Researcher: This site mixes exposed aromatic and aliphatic side chains with charged ones, so a binder has to cover greasy surface without stranding polar groups. The target is the bacillithiol system redox-active protein YtxJ from Haliscomenobacteraceae, and the design is a 63-residue minibinder.

Target sequence: MGFLDNIFRQQNADIFPEWKILQTEDQLDALIQDSHAKPVVLFKHSIYCGISARIMHQLEKDWNFNNEELDFYYLDLITFRPISNKIASVTGVVHQSPQVILLQEGQVRYHTSHHMISVTGLREALERA

Starting binder: SAIEREIRALEREMERMYRQGVLADPRAQRGKSPAERQARRDHFYVLKYRRRRLMILWRQENA

This is the structural model for those sequences.
Amino acid sequence: MGFLDNIFRQQNADIFPEWKILQTEDQLDALIQDSHAKPVVLFKHSIYCGISARIMHQLEKDWNFNNEELDFYYLDLITFRPISNKIASVTGVVHQSPQVILLQEGQVRYHTSHHMISVTGLREALERA
Amino acid sequence: SAIEREIRALEREMERMYRQGVLADPRAQRGKSPAERQARRDHFYVLKYRRRRLMILWRQENA
């Protein structure tokens, strides 16, 4: 067991298991429709900047949603720029990085970016809907 | 392999930063502004997530 495995036991291998990966435009079309049955959150993330890493760490550390409350989709902005562009086009939400967008009933209910992203903010937005 | 070498380089840098107290007591980074301390913590997490992704790729190549 290496140095980092000893320090970061719960973080030693995988992406956070409760998060889904957005990799195709067809997935984007489907998740917008799925938002009629269950809230959907899109998380745009870039490995280029410290703010994105800070926010991802905070989201993982503070995460308290179960799979029945929402579907959370992680989008790798480096690999999937066309999907990011389509999100901005179909939602009308100007692109930011990092960014979360909450969809319910096919509509944007909440979005925020940069240091304003938090589990508390997502939960408050979900409860106001 | 190149992936293994990059993983080890990230681990060495993360270990160095951890020993310097990047995650612990703000006073372990004496002589740095609050903004500099935050930037260093942010950088540590950049390395963490880069390393985690490379570990996944390495496992896929060696499965």
């Amino acid at each position: 067991m290496g140095f980092l495995d000893n320090i970061f036991r719960q973080q030693n291998a995988d992406i956070f298991p409760e998060w889904k990966i957005l990799q195709t435009e067809d997935q984007l079309d489907a998740l917008i429709q799925d938002s009629h049955a269950k809230p959907v959150v899109l998380f745009k993330h870039s490995i280029y900047c410290g703010i994105s890493a800070r926010i991802m760490h905070q989201l993982e550390k503070d995460w308290n949603f179960n799979n029945e409350e929402l579907d959370f989709y992680y989008l790798d902005l480096i690999t999937f720029r066309p999907i990011s562009n389509k999100i901005a086009s179909v939602t009308g939400v100007v692109h930011q990085s990092p960014q979360v967008i909450l969809l319910q009933e096919g509509q944007v209910r909440y979005h925020t970016s940069h240091h304003m992203i938090s589990v508390t903010g997502l939960r408050e937005a979900l409860e106001r809907a | 392999s190149a992936i293994e070498r990059e993983i080890r380089a990230l681990e060495r840098e993360m270990e160095r930063m951890y020993r310097q107290g990047v995650l612990a007591d703000p006073r372990a980074q004496r002589g740095k502004s609050p903004a500099e301390r935050q930037a260093r913590r942010d950088h540590f997490y950049v390395l963490k997530y880069r390393r985690r992704r490379l570990m996944i790729l390495w496992r896929q190549e060696n499965a």

Modeller: All the structures and outcomes here are predicted by a model, with no experimental test behind them. Each round is compared with the parent sequence, meaning the best design so far.

Researcher: What does E15K do in the binder's first helix?

Modeller: Predicted affinity rises. E15 lies against target F3, whereas lysine meets target L4 and F8, and its longer hydrocarbon stem may suit that greasy patch. Nearby, binder E11 gains target F8, binder L23 gains F3, and binder Y18 trades I7 for L4. E15K is carried forward.

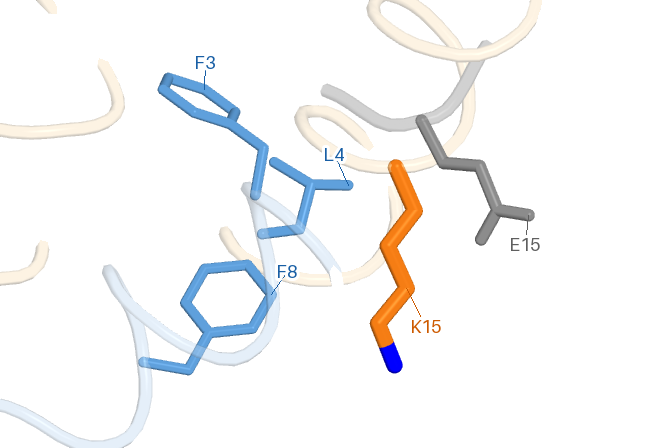
E15K beside target F3, L4 and F8, with the old side chain gray, the new one orange and target residues blue. Each close-up shows one of several predicted models, with close polar atoms joined by dashes; only those that persist from model to model count as bonds in the text.

Researcher: And Y49L, in the second helix?

Modeller: Predicted affinity falls sharply. The tyrosine rests on target A53, M56, H57 and E60, hydrogen bonding to E60 and the H57 backbone. Leucine has neither ring nor hydroxyl, and the model cannot place this variant reliably.

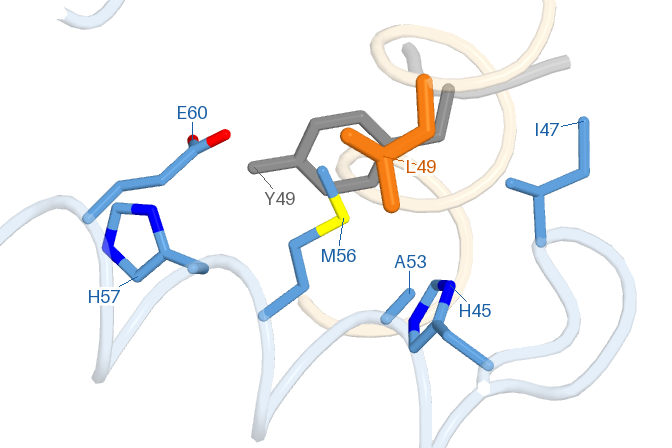
Y49L with target A53, M56, H57 and E60.

Researcher: How does Y49I compare?

Modeller: It scores far below the parent sequence, again without a dependable binding geometry. Isoleucine also lacks tyrosine's reach and hydrogen bonding, so hydrophobicity alone seems insufficient here. Y49 stays.

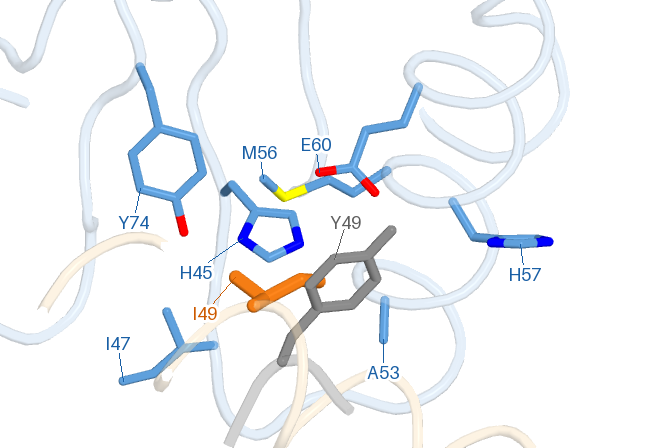
Y49I with target A53, M56, H57 and E60.

Researcher: What about R53H, one turn further along?

Modeller: The predicted effect is positive. Arginine touches target I47, forms a salt bridge with D76 and hydrogen bonds to T79. Histidine instead settles against target I21, Y74 and D76, suggesting that a compact ring is worth more here than the charge pair. The binder also shifts: its E11 and M14 gain target L4 and its K15 gains F3, while E11 and K15 leave F8 and its Y18 leaves L4. R53H joins the parent sequence.

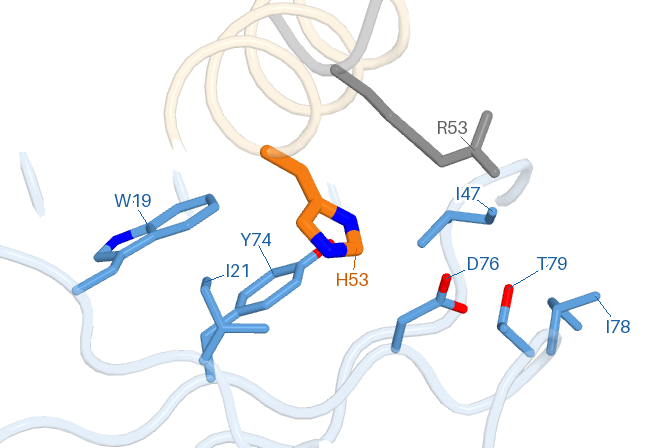
R53H among target I21, I47, Y74, D76 and T79.

Researcher: What happens with A24D in the binder's loop?

Modeller: Predicted affinity is essentially unchanged. Neither residue keeps up any contact with the target, so the added charge probably sits in solvent. The parent sequence retains alanine.

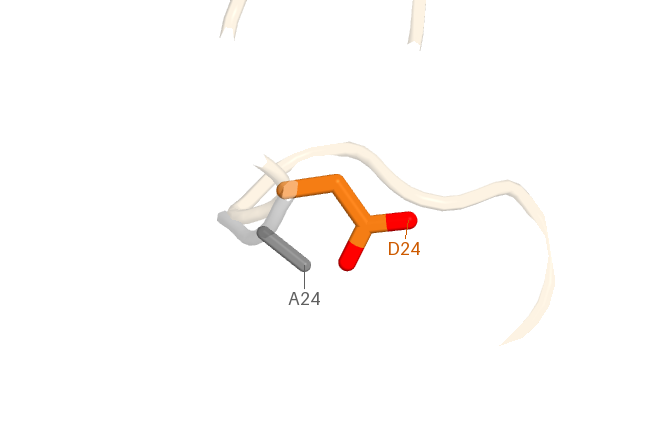
A24D, with no target residue near enough to draw.

Researcher: And Q38M, in the second helix?

Modeller: It scores about level with the parent sequence. Glutamine and methionine both lie against target R54, and this contact appears indifferent to swapping an amide for a thioether. Q38 remains.

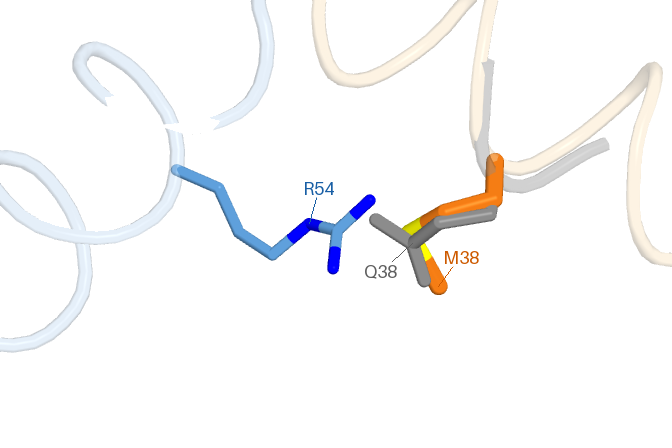
Q38M beside target R54.

Researcher: What comes of H53Q together with L57I?

Modeller: Predicted affinity is much lower. Glutamine touches target I47 in place of histidine's I21, Y74 and D76. Binder L57 only grazes target I21 and Q23, and isoleucine makes no lasting contact. The binder moves, separating its E11 from target L4 and its K15 from F3, and breaking its K48 salt bridge to target E60. Losing the ring is a plausible cause, but the replacements are not separated. Both are dropped.

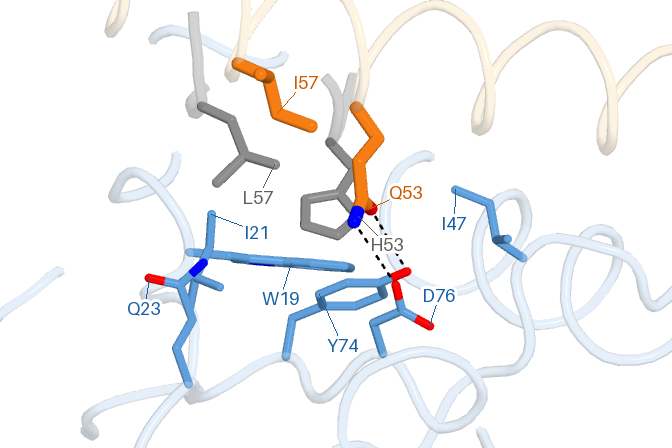
H53Q and L57I with target I21, Q23, I47, Y74 and D76.

Researcher: How about E11D with R50N, one in each helix?

Modeller: The pair is far inferior by the score. In the parent sequence, E11 lies against target L4 and R50 just brushes target I47 and D76. Both side chains get shorter and a positive charge goes, but with no reliable modelled complex, this round alone cannot say which matters. Neither is kept.

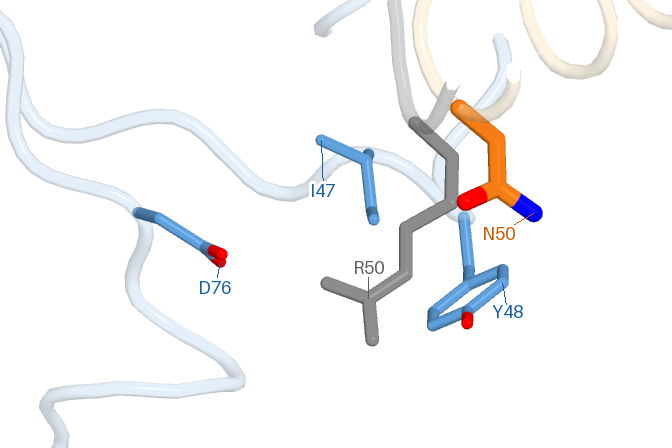
R50N with target I47, Y48 and D76.

Researcher: What does K48P do in the second helix?

Modeller: The predicted effect is strongly negative. Lysine lays its stem on target F8 and pairs its charge with target E60. Proline cannot reproduce that arrangement and tends to break helices, and no convincing placement emerges.

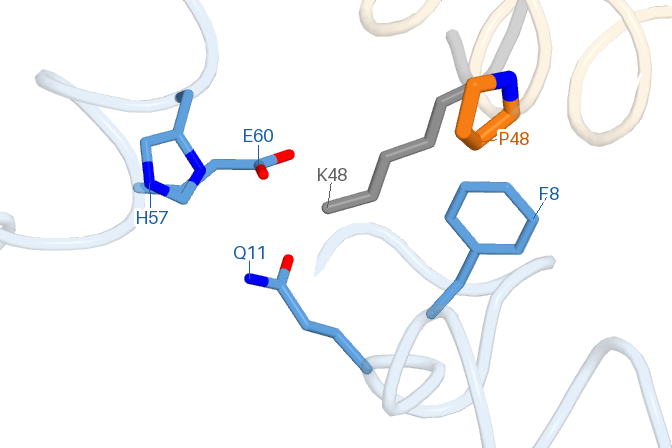
K48P near target F8, Q11, H57 and E60.

Researcher: And K48I?

Modeller: Predicted affinity falls steeply, and the binder's position is again uncertain. Isoleucine fits a helix more easily than proline, so backbone disruption is unlikely to be the whole story. Both replacements remove the reach and charge that link target F8 and E60. K48 stays.

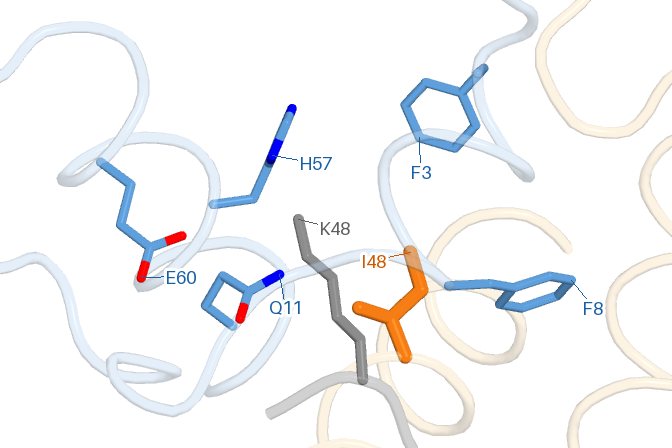
K48I near target F3, F8, Q11, H57 and E60.

Researcher: What is the result of R50L?

Modeller: It scores far below the parent sequence. Leucine packs against target I47 and Y48, where arginine only skims I47 and D76. However, binder Y49 and R52 both lose target W19, and binder H53 loses target I21. The local gain seems to cost packing elsewhere, and a positive charge near target D76 may matter too. R50 is retained.

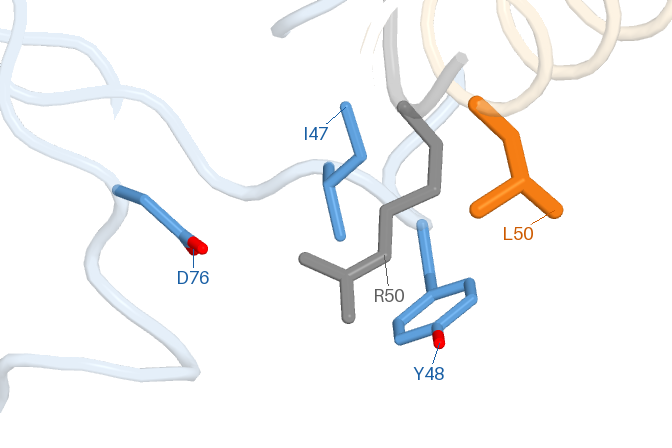
R50L with target I47, Y48 and D76.

Researcher: How does E11A fare in the first helix?

Modeller: The predicted effect is neutral. Glutamate rests on target L4 and alanine scarcely reaches it, so neither that contact nor the charge seems to contribute much. The parent sequence stands.

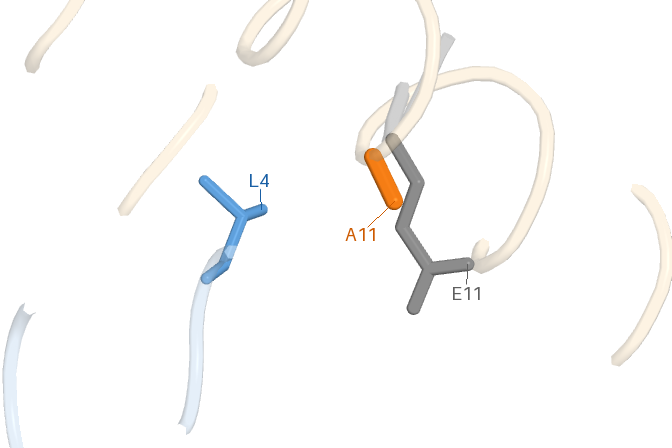
E11A beside target L4.

Researcher: And L23I in the loop?

Modeller: Predicted affinity holds about steady. Leucine's faint contact with target I7 and Q11 disappears, and binder R51 comes away from target L4. These contacts look peripheral, and the replacement is not adopted.

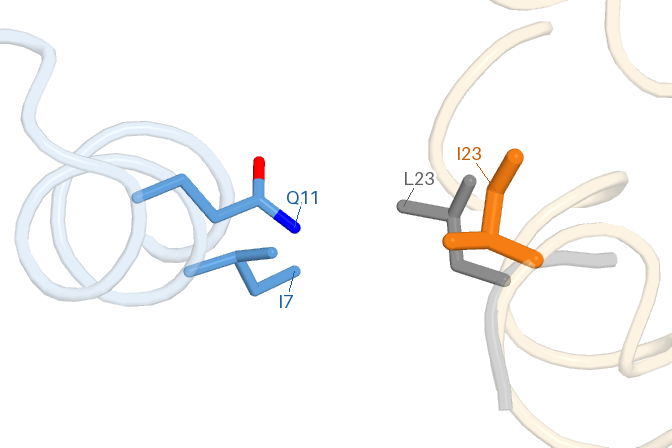
L23I near target I7 and Q11.

Researcher: What about Y49F?

Modeller: Predicted affinity is lower. Phenylalanine preserves the packing on target W19, A53, M56 and H57 and touches E60, but cannot hydrogen bond to it. The penalty is milder than with leucine or isoleucine, suggesting that the ring does much of the work and the hydroxyl adds to it. Tyrosine stays.

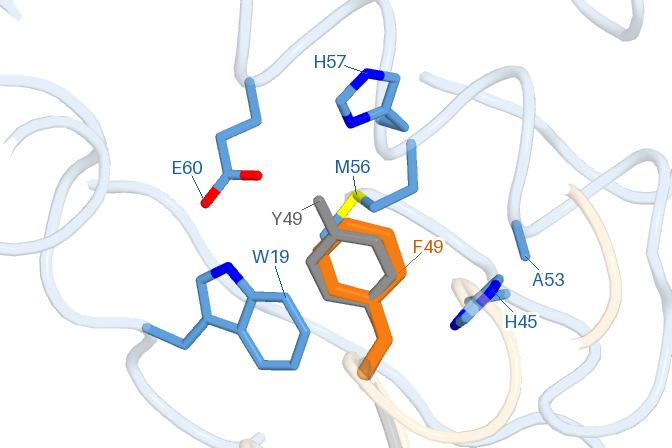
Y49F with target W19, A53, M56, H57 and E60.

Researcher: What does E11D do on its own?

Modeller: It is comparable to the parent sequence by the score. Aspartate meets target L4 as glutamate does, and is not carried forward. This points to R50N as the likely source of the earlier pair's large loss, although an interaction between the two remains possible.

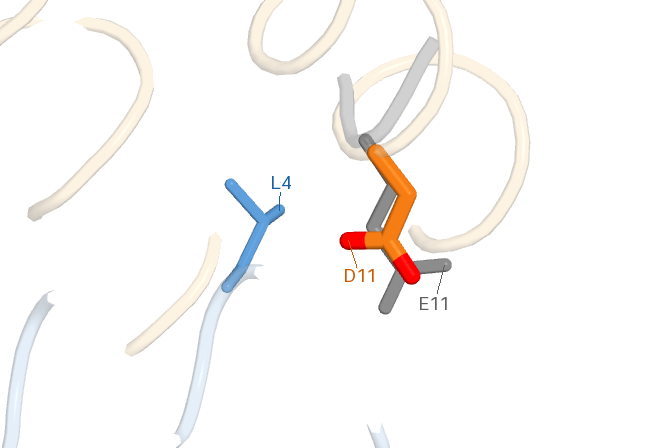
E11D beside target L4.

Researcher: How do R52K and M55R work out in the second helix?

Modeller: Together they are superior by the score. Arginine at 52 touches target W19 and forms a salt bridge with E60. Lysine gives up that bridge, packs against target F16 and W19, and hydrogen bonds to the P17 backbone. Binder I56 also gains target E18. Neither methionine nor arginine at 55 has a persistent target contact. A closer fit to this target loop may explain the gain, but neither replacement can take sole credit. Both enter the parent sequence.

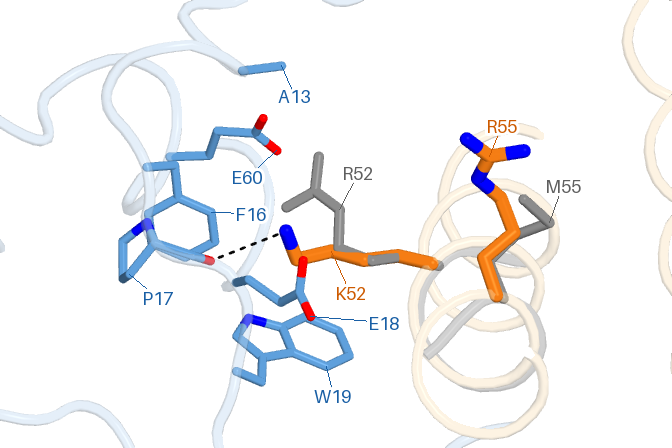
R52K and M55R with target F16, P17, E18, W19 and E60.

Researcher: And K52R combined with H53Y?

Modeller: Predicted affinity hardly moves. Arginine keeps target W19 and the P17 backbone bond but loses F16. Tyrosine covers target I21, Y74 and D76 as histidine does, adding a hydrogen bond to D76. That fits a preference for a ring at 53, though the replacements could be offsetting each other. K52 and H53 remain.

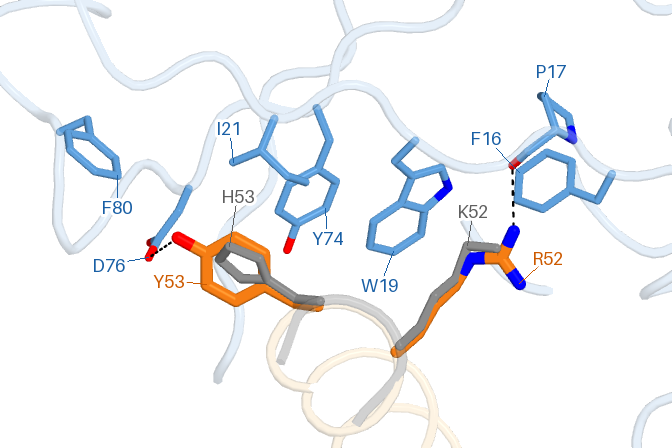
K52R and H53Y with target F16, P17, W19, I21, Y74 and D76.

Researcher: What does I56P do further along that helix?

Modeller: Predicted affinity falls a long way. Isoleucine lies across target E18, W19 and I21, whereas the proline variant has no trustworthy placement. Proline offers less side chain and lacks the backbone hydrogen a helix needs, so either could be responsible. I56 stays.

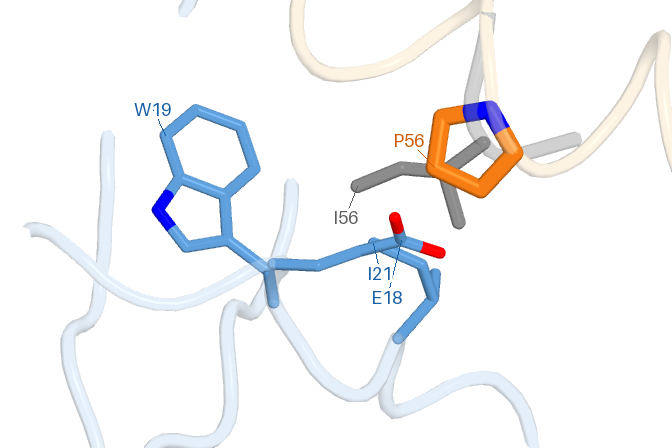
I56P laid onto the parent sequence's pose, near target E18, W19 and I21.

Researcher: What about V46Y with R51Y?

Modeller: The predicted effect is heavily negative. Binder V46 nestles against target Y48 and A53, and binder R51 forms a salt bridge with target D5. Tyrosine might crowd the first site and removes the charge at the second, but the complex is too uncertain to apportion blame. Neither is kept.

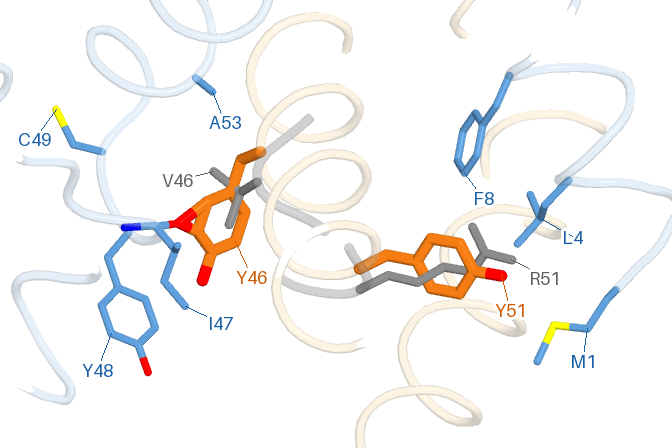
V46Y and R51Y near target L4, F8, I47, Y48 and A53.

Researcher: Which design comes out best overall?

Modeller: The one carrying E15K, R52K, R53H and M55R. Its predicted affinity is far higher than the starting binder's, and its interface is modelled with confidence.

Final binder: SAIEREIRALEREMKRMYRQGVLADPRAQRGKSPAERQARRDHFYVLKYRRKHLRILWRQENA

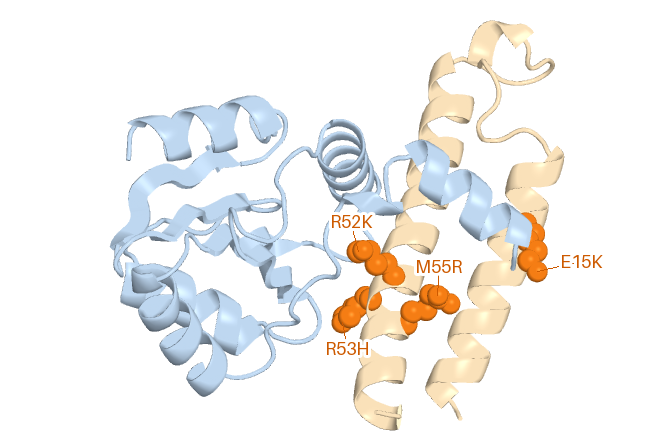
The whole final complex, with the target pale blue, the binder pale orange and side chains that differ from the start as orange spheres.

Researcher: So what does this target want from a binder?

Modeller: The predictions favor an unbroken second helix carrying most of the interface. Binder position 49 prefers tyrosine, with its ring on target W19, A53, M56 and H57 and its hydroxyl at E60. Position 48 prefers lysine, spanning target F8, Q11 and E60, and position 50 prefers arginine despite its slight contact. At 53 they favor a ring against target I21, Y74 and D76. Lysine at 52, paired with arginine at 55, suits the target loop from F16 to W19, with binder I56 packing alongside. In the first helix, binder M14, K15 and Y18 cover the target's F3, L4, I7 and F8 patch, with lysine favored over glutamate at 15.

Binder positions 11, 23, 24 and 38 tolerate the replacements tried, without predicted gain. The predictions argue against proline at 48 or 56, leucine or isoleucine in place of the side chains tested at 48 to 50, and the pairs H53Q with L57I and V46Y with R51Y. They favor side chains that cover the target's hydrophobic surface while still meeting its neighboring polar groups.